Target, a bacterial ester cyclase (possibly a single domain of it): MSKNKELVAKWFDSVWGANYNPEVIRELAADDIFFHYPMHGEFRGPEAVIAMLSDFRESFEDLNFWATGELIEEGNKVVATWDGGGTHTGKAFTESPFGGPLPANSGKVIRFTGTTIIEIENGKVKSEVGQEGAIDALLQMGLVQKTS

Starting binder, a 125-residue nanobody (VHH): QVQLVESGGGLVQAGGSLRLACIASGRTSDILLMAWFRQAPGKEREFVAAINLRRGRIYYGESVKGRFTISRDNAKNTVYLQMNRLKPEDTAVYFCAADIPIPATSGSRGPSYFWGQGTQVTVSS

Co-folded model of the target and the binder:
Amino acid sequence: MSKNKELVAKWFDSVWGANYNPEVIRELAADDIFFHYPMHGEFRGPEAVIAMLSDFRESFEDLNFWATGELIEEGNKVVATWDGGGTHTGKAFTESPFGGPLPANSGKVIRFTGTTIIEIENGKVKSEVGQEGAIDALLQMGLVQKTS
Amino acid sequence: QVQLVESGGGLVQAGGSLRLACIASGRTSDILLMAWFRQAPGKEREFVAAINLRRGRIYYGESVKGRFTISRDNAKNTVYLQMNRLKPEDTAVYFCAADIPIPATSGSRGPSYFWGQGTQVTVSS
């Protein structure tokens, strides 16, 4: 596995995996990291990213995402397709620009997929931009309904 | 692969108690969370209780808080639901569930979330 893929594998596990680790995020994030997911919004800098992740995981304590295939590398960019989710056993989920709030401890189980591009510069994660199948998660949480 | 088997359901009079057990077998060492859900006829599935097996944190749905207690024995593979002061509204099929995290670079397509077959609890007035 290339150096960039090894860095991204460690990063992804610390950010989205079962082994959430803010200290690894601080170590590997560029000071000016850009981080964006439609479901969560836009964040800049490591502490804003950690705050969002910690808040999300206070709602979904069993949160876990994983890559569903080999990491794809082109130049300084690494792409992952992923799957995952969790169970809403914690506090109200209010960290979405597209929906909410999901009332506390609703018990909703979410499972959805997506694709994420991570850019590496000078051995640091410079950006993470994802496109998730958020409509699946929103439907599962009952935050949106199909029109009929 | 994990299999979940519920037991302890039955018929009980209002005000009574029941203790449900959920026994996990198979690849149980990786279970992060075990939970109880219930579903009454014509109703949506309702969250009852959960325990995070890694940290020991416990969660309850609002409708059962104060009356139901989730616990585990010294073996990590079994969780219990002690149901006290039962009401007819508690009548439902009770399901056990388990969440097993998948490693971040596994390439797996799952599943990561497993369900038991359910056990019937009927509370008569």

The site centered on the target's E61–D62 loop and the N64–A67 strand after it, bordered by a helix carrying A9 and D13 and by target T87, T89 and V109. The nanobody's CDR1 and CDR2 faced the acidic loop, its CDR3 made backbone hydrogen bonds along the strand, and its framework F37 and F47 rested on target V109 and G107.

Numbering is sequential along each chain rather than by an antibody scheme, and all mutations are in the binder. Nothing was measured: every structure and outcome here is a computed prediction.

## Round 1: R55N

Predicted binding with R55N improved, and the variant became the current lead. This CDR2 position only grazed target E61, as arginine and as asparagine alike. The contacts therefore did not explain the gain, though a shorter, less flexible polar side chain may suit this edge of the site.

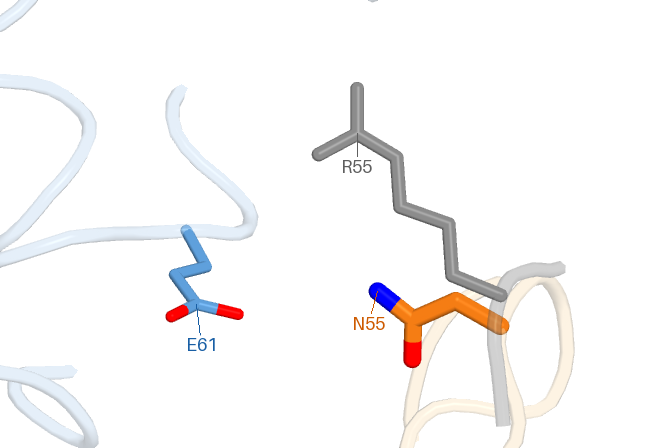
R55N beside target E61, with the old side chain gray, the new one orange and target residues blue. Here and below, any dashes link polar atoms that lie close in one sampled model; some don't hold up in repeat predictions, and the text doesn't count them.

## Round 2: D99N

In the D99N variant, predicted recognition of the target was much poorer. In CDR3, D99 had pressed against target D62, one negative charge beside another. Asparagine removed that pairing but hardly reached D62. Binder Y113 gained a hydrogen bond to target D62 and binder A104 met target F12, while binder R54 lost its bond to the target A18 backbone. Removing the repulsion was apparently not enough here, and the lead was kept.

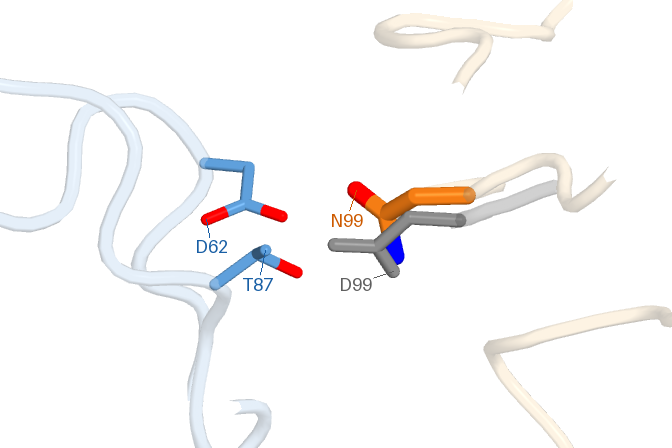
D99N with target D62 and T87.

## Round 3: I102R

Introducing I102R brought a large decline in predicted binding, and it was dropped. I102, in CDR3, had lain against target W66 and hydrogen-bonded through its backbone to target N64. The variant could not be placed reliably, so the loss of a compact hydrophobic partner for the tryptophan is only a possible cause.

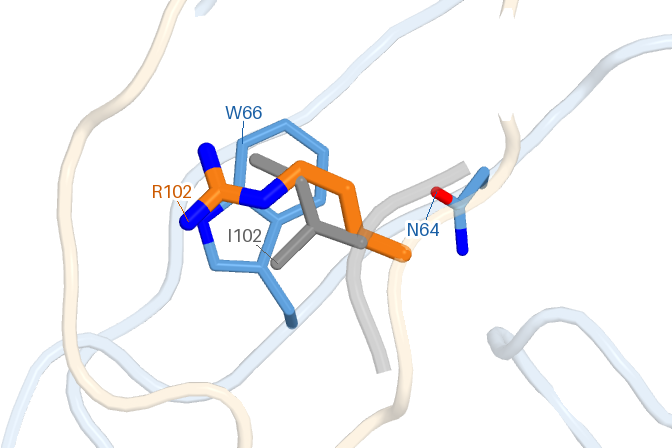
I102R with target N64 and W66.

## Round 4: P103E

Modelled binding with P103E worsened sharply, leaving the lead unchanged. The proline had only brushed target W66, and no dependable pose emerged for the glutamate. Since proline restricts the backbone, it may have mattered by holding this stretch of CDR3 in shape.

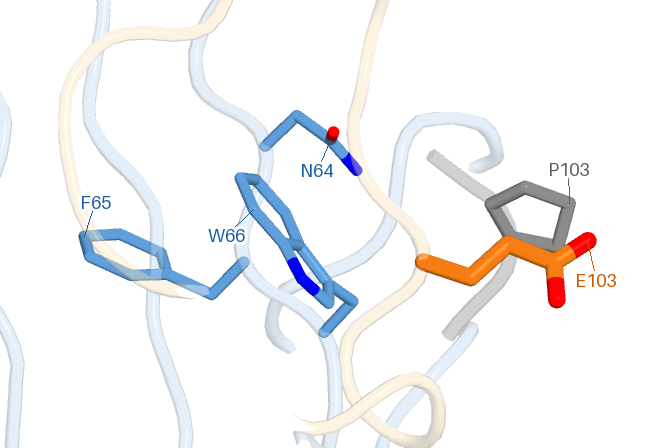
P103E laid onto the earlier pose, with target N64, F65 and W66.

## Round 5: R54H+P101I+S106D

In the R54H+P101I+S106D variant, computed recognition was far poorer, and none of the mutations was kept. R54 in CDR2 had hydrogen-bonded to the target A18 backbone. In CDR3, P101 had sat against target A18 and N64, and S106 had skimmed target W66 and A67. Histidine has less reach than arginine, isoleucine adds bulk and aspartate adds charge, but the pose was uncertain and the three effects could not be separated.

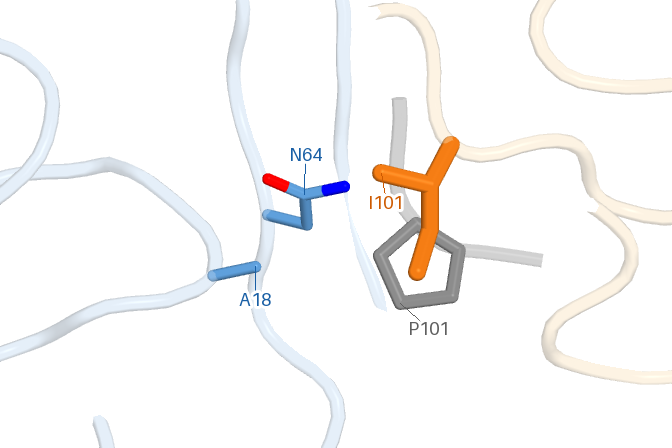
P101I with target A18 and N64.

## Round 6: I102L

Swapping in I102L produced a steep fall in predicted binding, so isoleucine stayed. Leucine is similarly hydrophobic but branches farther from the backbone, and the contacts with target N64 and W66 gave way to an unreliable pose. Hydrophobicity alone seemed insufficient at this position.

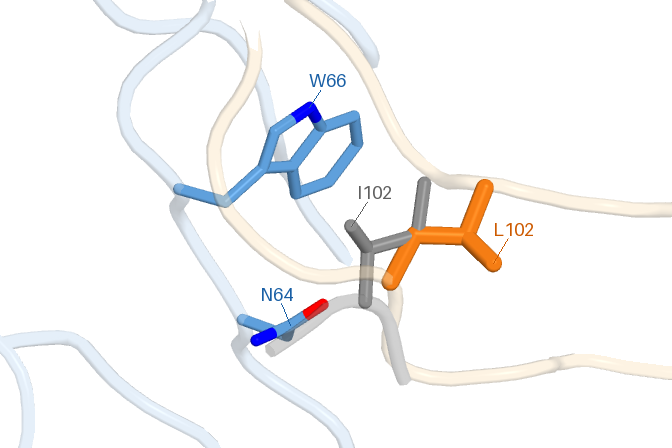
I102L laid onto the earlier pose, with target N64 and W66.

## Round 7: L33N

Expected binding with L33N worsened greatly, and the lead stood. This CDR1 leucine had made only light contact with target D62, T87 and T89, and the variant had no convincing placement. Such faint contacts explained little, although a nonpolar side chain here may support the surrounding binder loops.

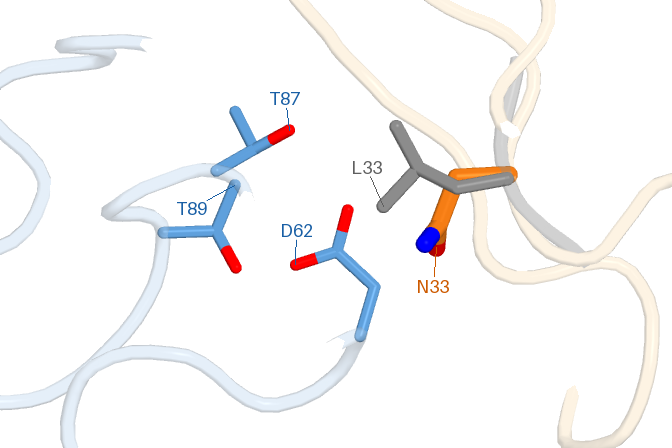
L33N laid onto the earlier pose, with target D62, T87 and T89.

## Round 8: L32T+Y59L+R109N

In the L32T+Y59L+R109N variant, predicted recognition was much weaker, and the set was discarded. L32 in CDR1 had rested on target D62, and R109 in CDR3 on target T68. Y59 in CDR2 had covered target T89 and hydrogen-bonded to target E61, which a leucine side chain cannot do. All three side chains shrank and the pose became uncertain, so no single mutation could be blamed.

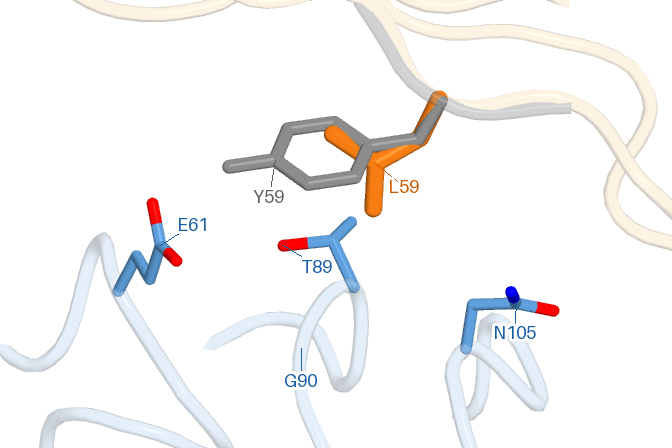
Y59L laid onto the earlier pose, with target E61, T89, G90 and N105.

## Round 9: P101K

Introducing P101K led to a large drop in computed binding, and the lead was retained. Proline had touched both target A18 and N64, whereas lysine kept only A18. A long, charged side chain may fit poorly where CDR3 approaches the target strand.

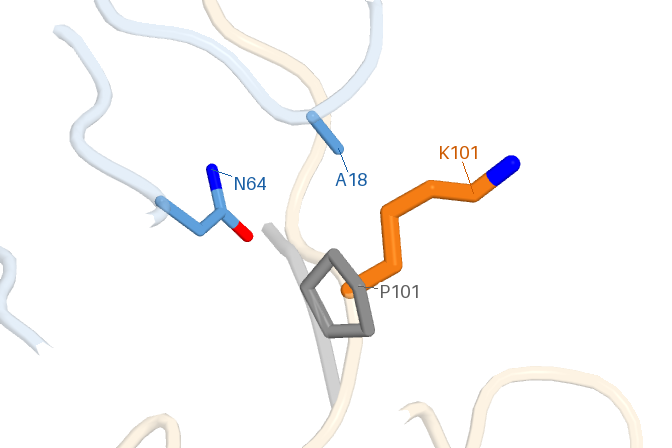
P101K with target A18 and N64.

## Round 10: I102P+G110P+Y113T

Predicted binding with I102P+G110P+Y113T worsened severely, and these CDR3 mutations were not kept. I102 had engaged target N64 and W66, G110 had grazed target R111, and Y113 had hydrogen-bonded to target T87 while leaning on target V109. Prolines constrain the loop and lack a backbone NH, and threonine lacks tyrosine's reach. Any of these could have contributed, as no trustworthy pose was found.

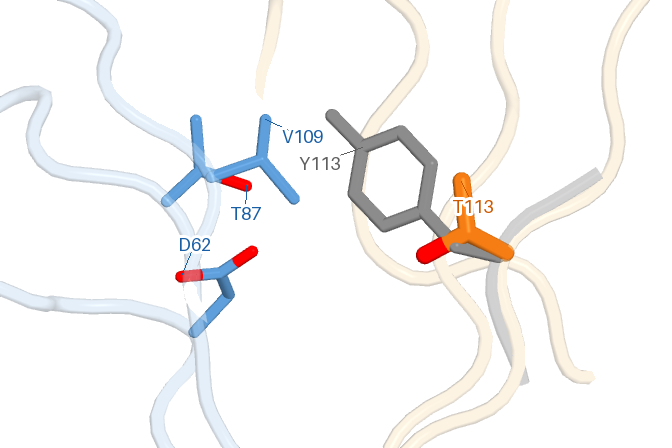
Y113T laid onto the earlier pose, with target D62, T87 and V109.

## Round 11: P101A

In the P101A variant, modelled recognition was better, and it became the current lead, carrying R55N along. Alanine touched target A18 and N64 more lightly than proline had, so added contact was not the reason. Given the results with lysine and, less cleanly, isoleucine, a small residue may let the neighboring backbone settle against the strand.

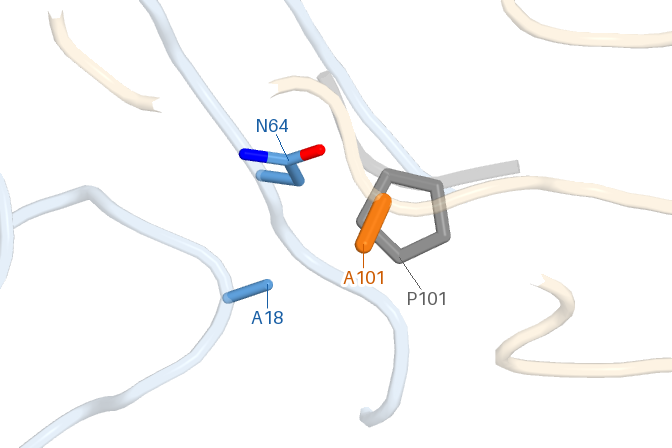
P101A with target A18 and N64.

## Round 12: I102R

Introducing I102R, now alongside A101, again gave a large decline in predicted binding, and it was dropped. This time the arginine was placed, keeping the backbone bond to target N64 and the contact with target W66, while binder R54 came to rest on target A18. With those interactions preserved, the contacts did not account for the loss.

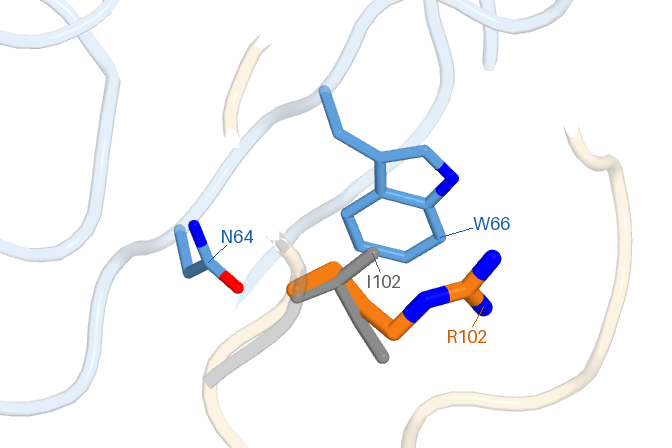
I102R with target N64 and W66.

## Round 13: A50H+G107S+S112V

Computed binding with A50H+G107S+S112V worsened greatly, and the lead held. Before the change, A50 in CDR2 had grazed target T89. In CDR3, G107 had paired backbone to backbone with target A67, and S112 had touched target W66 and hydrogen-bonded to target R111.

The nanobody then shifted: H50 met target F43, V112 met target D32, and S107 had no stable partner. Binder L32, N55 and I102 also lost their interactions with target D62, E61 and N64, respectively. Enlarging three small residues together may have crowded out the original pose.

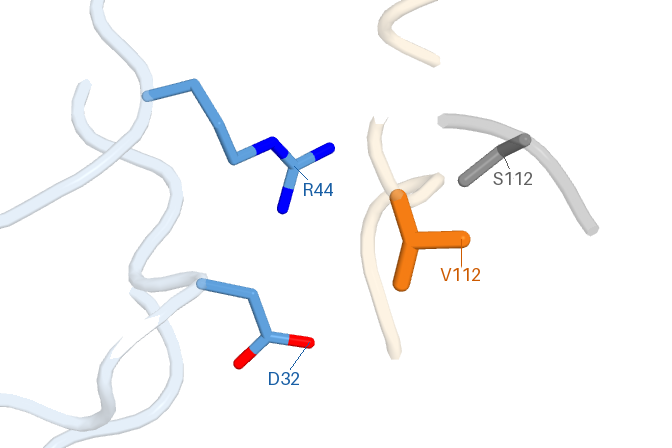
S112V with target D32 and R44, the old binder laid onto the new pose.

## Round 14: P111S

In the P111S variant, predicted recognition was far poorer, so the proline stayed. It had made only glancing contact with target R111, and the serine variant could not be positioned with confidence. As with binder P103, its role may have been to stiffen CDR3.

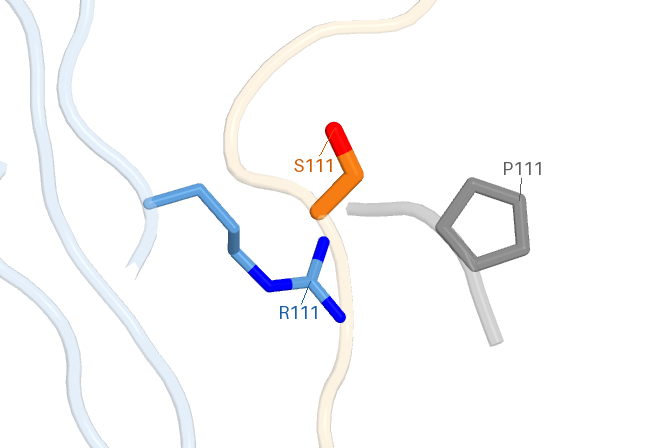
P111S laid onto the earlier pose, with target R111.

## Round 15: L33Y+N52R+Y59D

Introducing L33Y+N52R+Y59D caused a sharp decline in expected binding, and the lead was unchanged. L33 had lain against target D62, N52 in CDR2 had just reached target E61, and Y59 had engaged target E61 and T89. The mutations added bulk at two positions and put an acid near the acidic loop. Crowding and repulsion were both plausible, but no reliable pose was available to tell them apart.

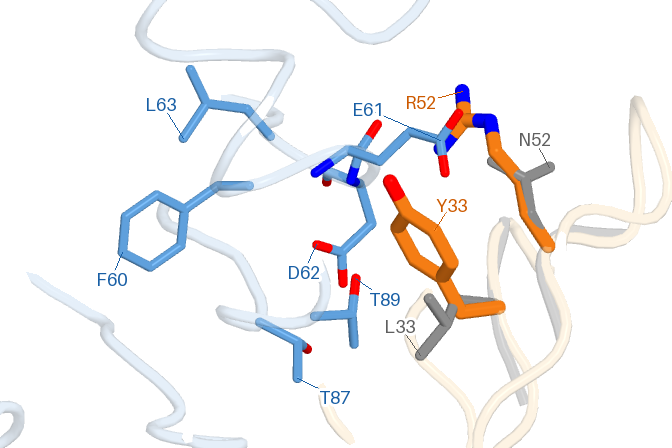
L33Y and N52R laid onto the earlier pose, with target F60, E61, D62, L63, T87 and T89.

## Round 16: N52S+R57K+D99N

Predicted binding with N52S+R57K+D99N improved, making this the current lead. S52 hydrogen-bonded to target E61, which N52 had only grazed. Binder R57, in CDR2, had formed a salt bridge with that glutamate, but K57 made no lasting target contact, and binder Y59 lost its bond to E61 too. N99 replaced the like-charge pairing with a hydrogen bond to target D62. Binder L32 also reached target N64, while binder R54 came near the similarly charged target R57.

Neutral hydrogen-bond donors seemed to suit the acidic loop, though no single mutation could take the credit. D99N alone had fared badly in round 2, so its effect may depend on the accompanying mutations or on P101A.

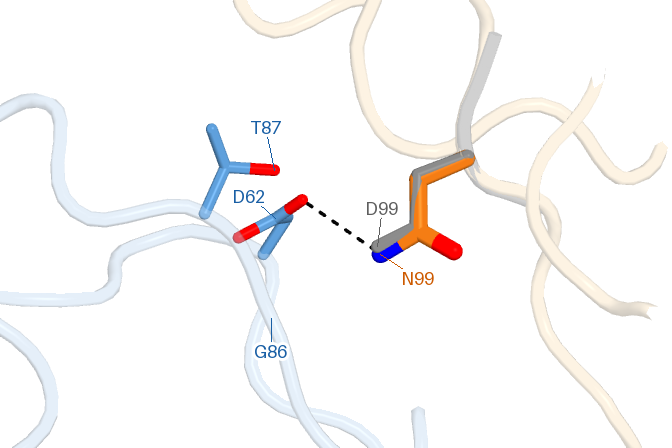
D99N with target D62, G86 and T87.

## Round 17: A104V

In the A104V variant, modelled recognition was essentially intact, and the lead was not replaced. This CDR3 position kept its backbone bond to target A67 and its contact with target D13, and the larger valine also reached target F12. Binder N99 gained a bond to the target D62 backbone, but binder T105 lost touch with target A9. The gains and the loss may have balanced.

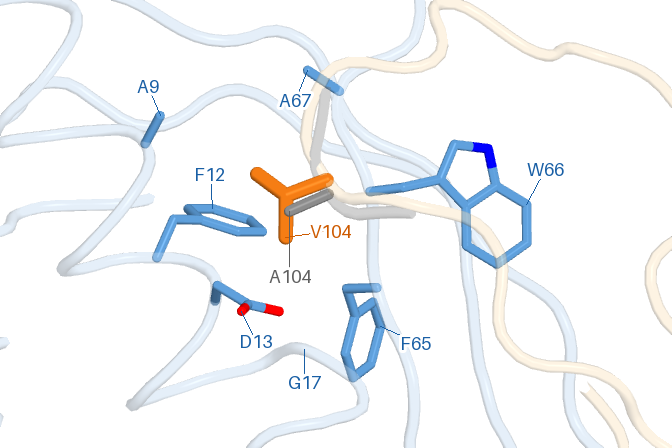
A104V with target A9, F12, D13, G17, F65, W66 and A67.

## Round 18: L33M+I102K+Y113H

Introducing L33M+I102K+Y113H gave no real shift in predicted binding, and the lead stayed. M33 kept the contact with target D62 and added T89. H113 preserved tyrosine's interactions with target T87 and V109 and added G86. K102 still engaged target N64 and W66 but brought its positive charge near target R111.

Elsewhere, binder A50 settled on target T89, and binder N99 and R109 formed hydrogen bonds to the target D62 backbone and T68, respectively. These additions may have offset a cost from the lysine, but it was not tested alone.

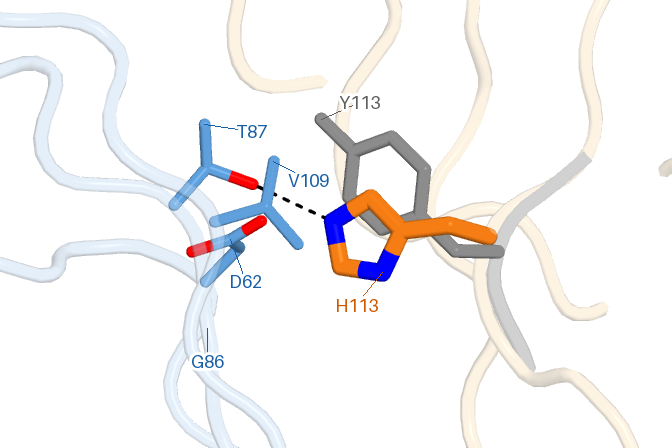
Y113H with target D62, G86, T87 and V109.

The best design overall was the round 16 variant, carrying N52S+R55N+R57K+D99N+P101A. Its predicted binding was far better than that of the starting nanobody, and its interface was modelled with confidence.

Final sequence: QVQLVESGGGLVQAGGSLRLACIASGRTSDILLMAWFRQAPGKEREFVAAISLRNGKIYYGESVKGRFTISRDNAKNTVYLQMNRLKPEDTAVYFCAANIAIPATSGSRGPSYFWGQGTQVTVSS

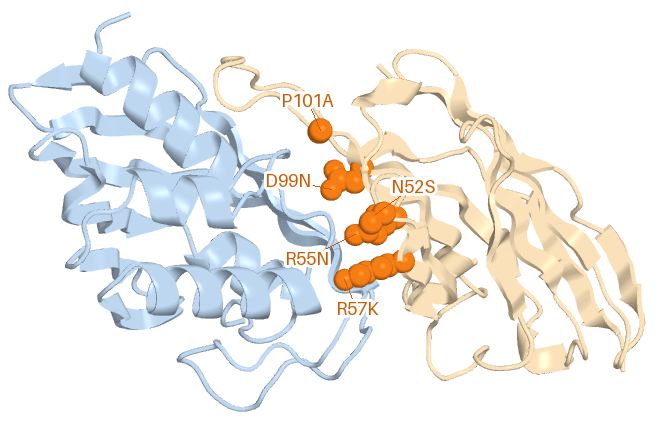
The final complex, with the target pale blue, the binder pale orange and side chains that differ from the start as orange spheres.

At the target's acidic loop, the predictions favored small, neutral hydrogen-bond donors: binder S52 and N55 toward target E61, and N99 toward target D62, the last only together with other mutations. The starting salt bridge was dispensable in that setting. Around these sat binder L32 and a nonpolar residue at 33, with Y59 and F47 covering target T89.

Along the target strand, the predictions favored a CDR3 that bonded through its backbone at 102, 104, 107 and 108 to target N64, W66 and A67. Binder position 101 did best as alanine, and 104 accepted alanine or valine. Isoleucine was the safest choice at 102, against target W66, with lysine tolerated only in a combination. At binder 113, a ring able to hydrogen-bond, tyrosine or possibly histidine, served target T87 and V109.

The predictions argued against replacing binder P103 or P111 despite their slight contacts, and against lysine at 101, leucine or arginine at 102, and asparagine at 33. Enlarging binder positions 50, 107 and 112 together also fared badly, as did both combinations that replaced Y59.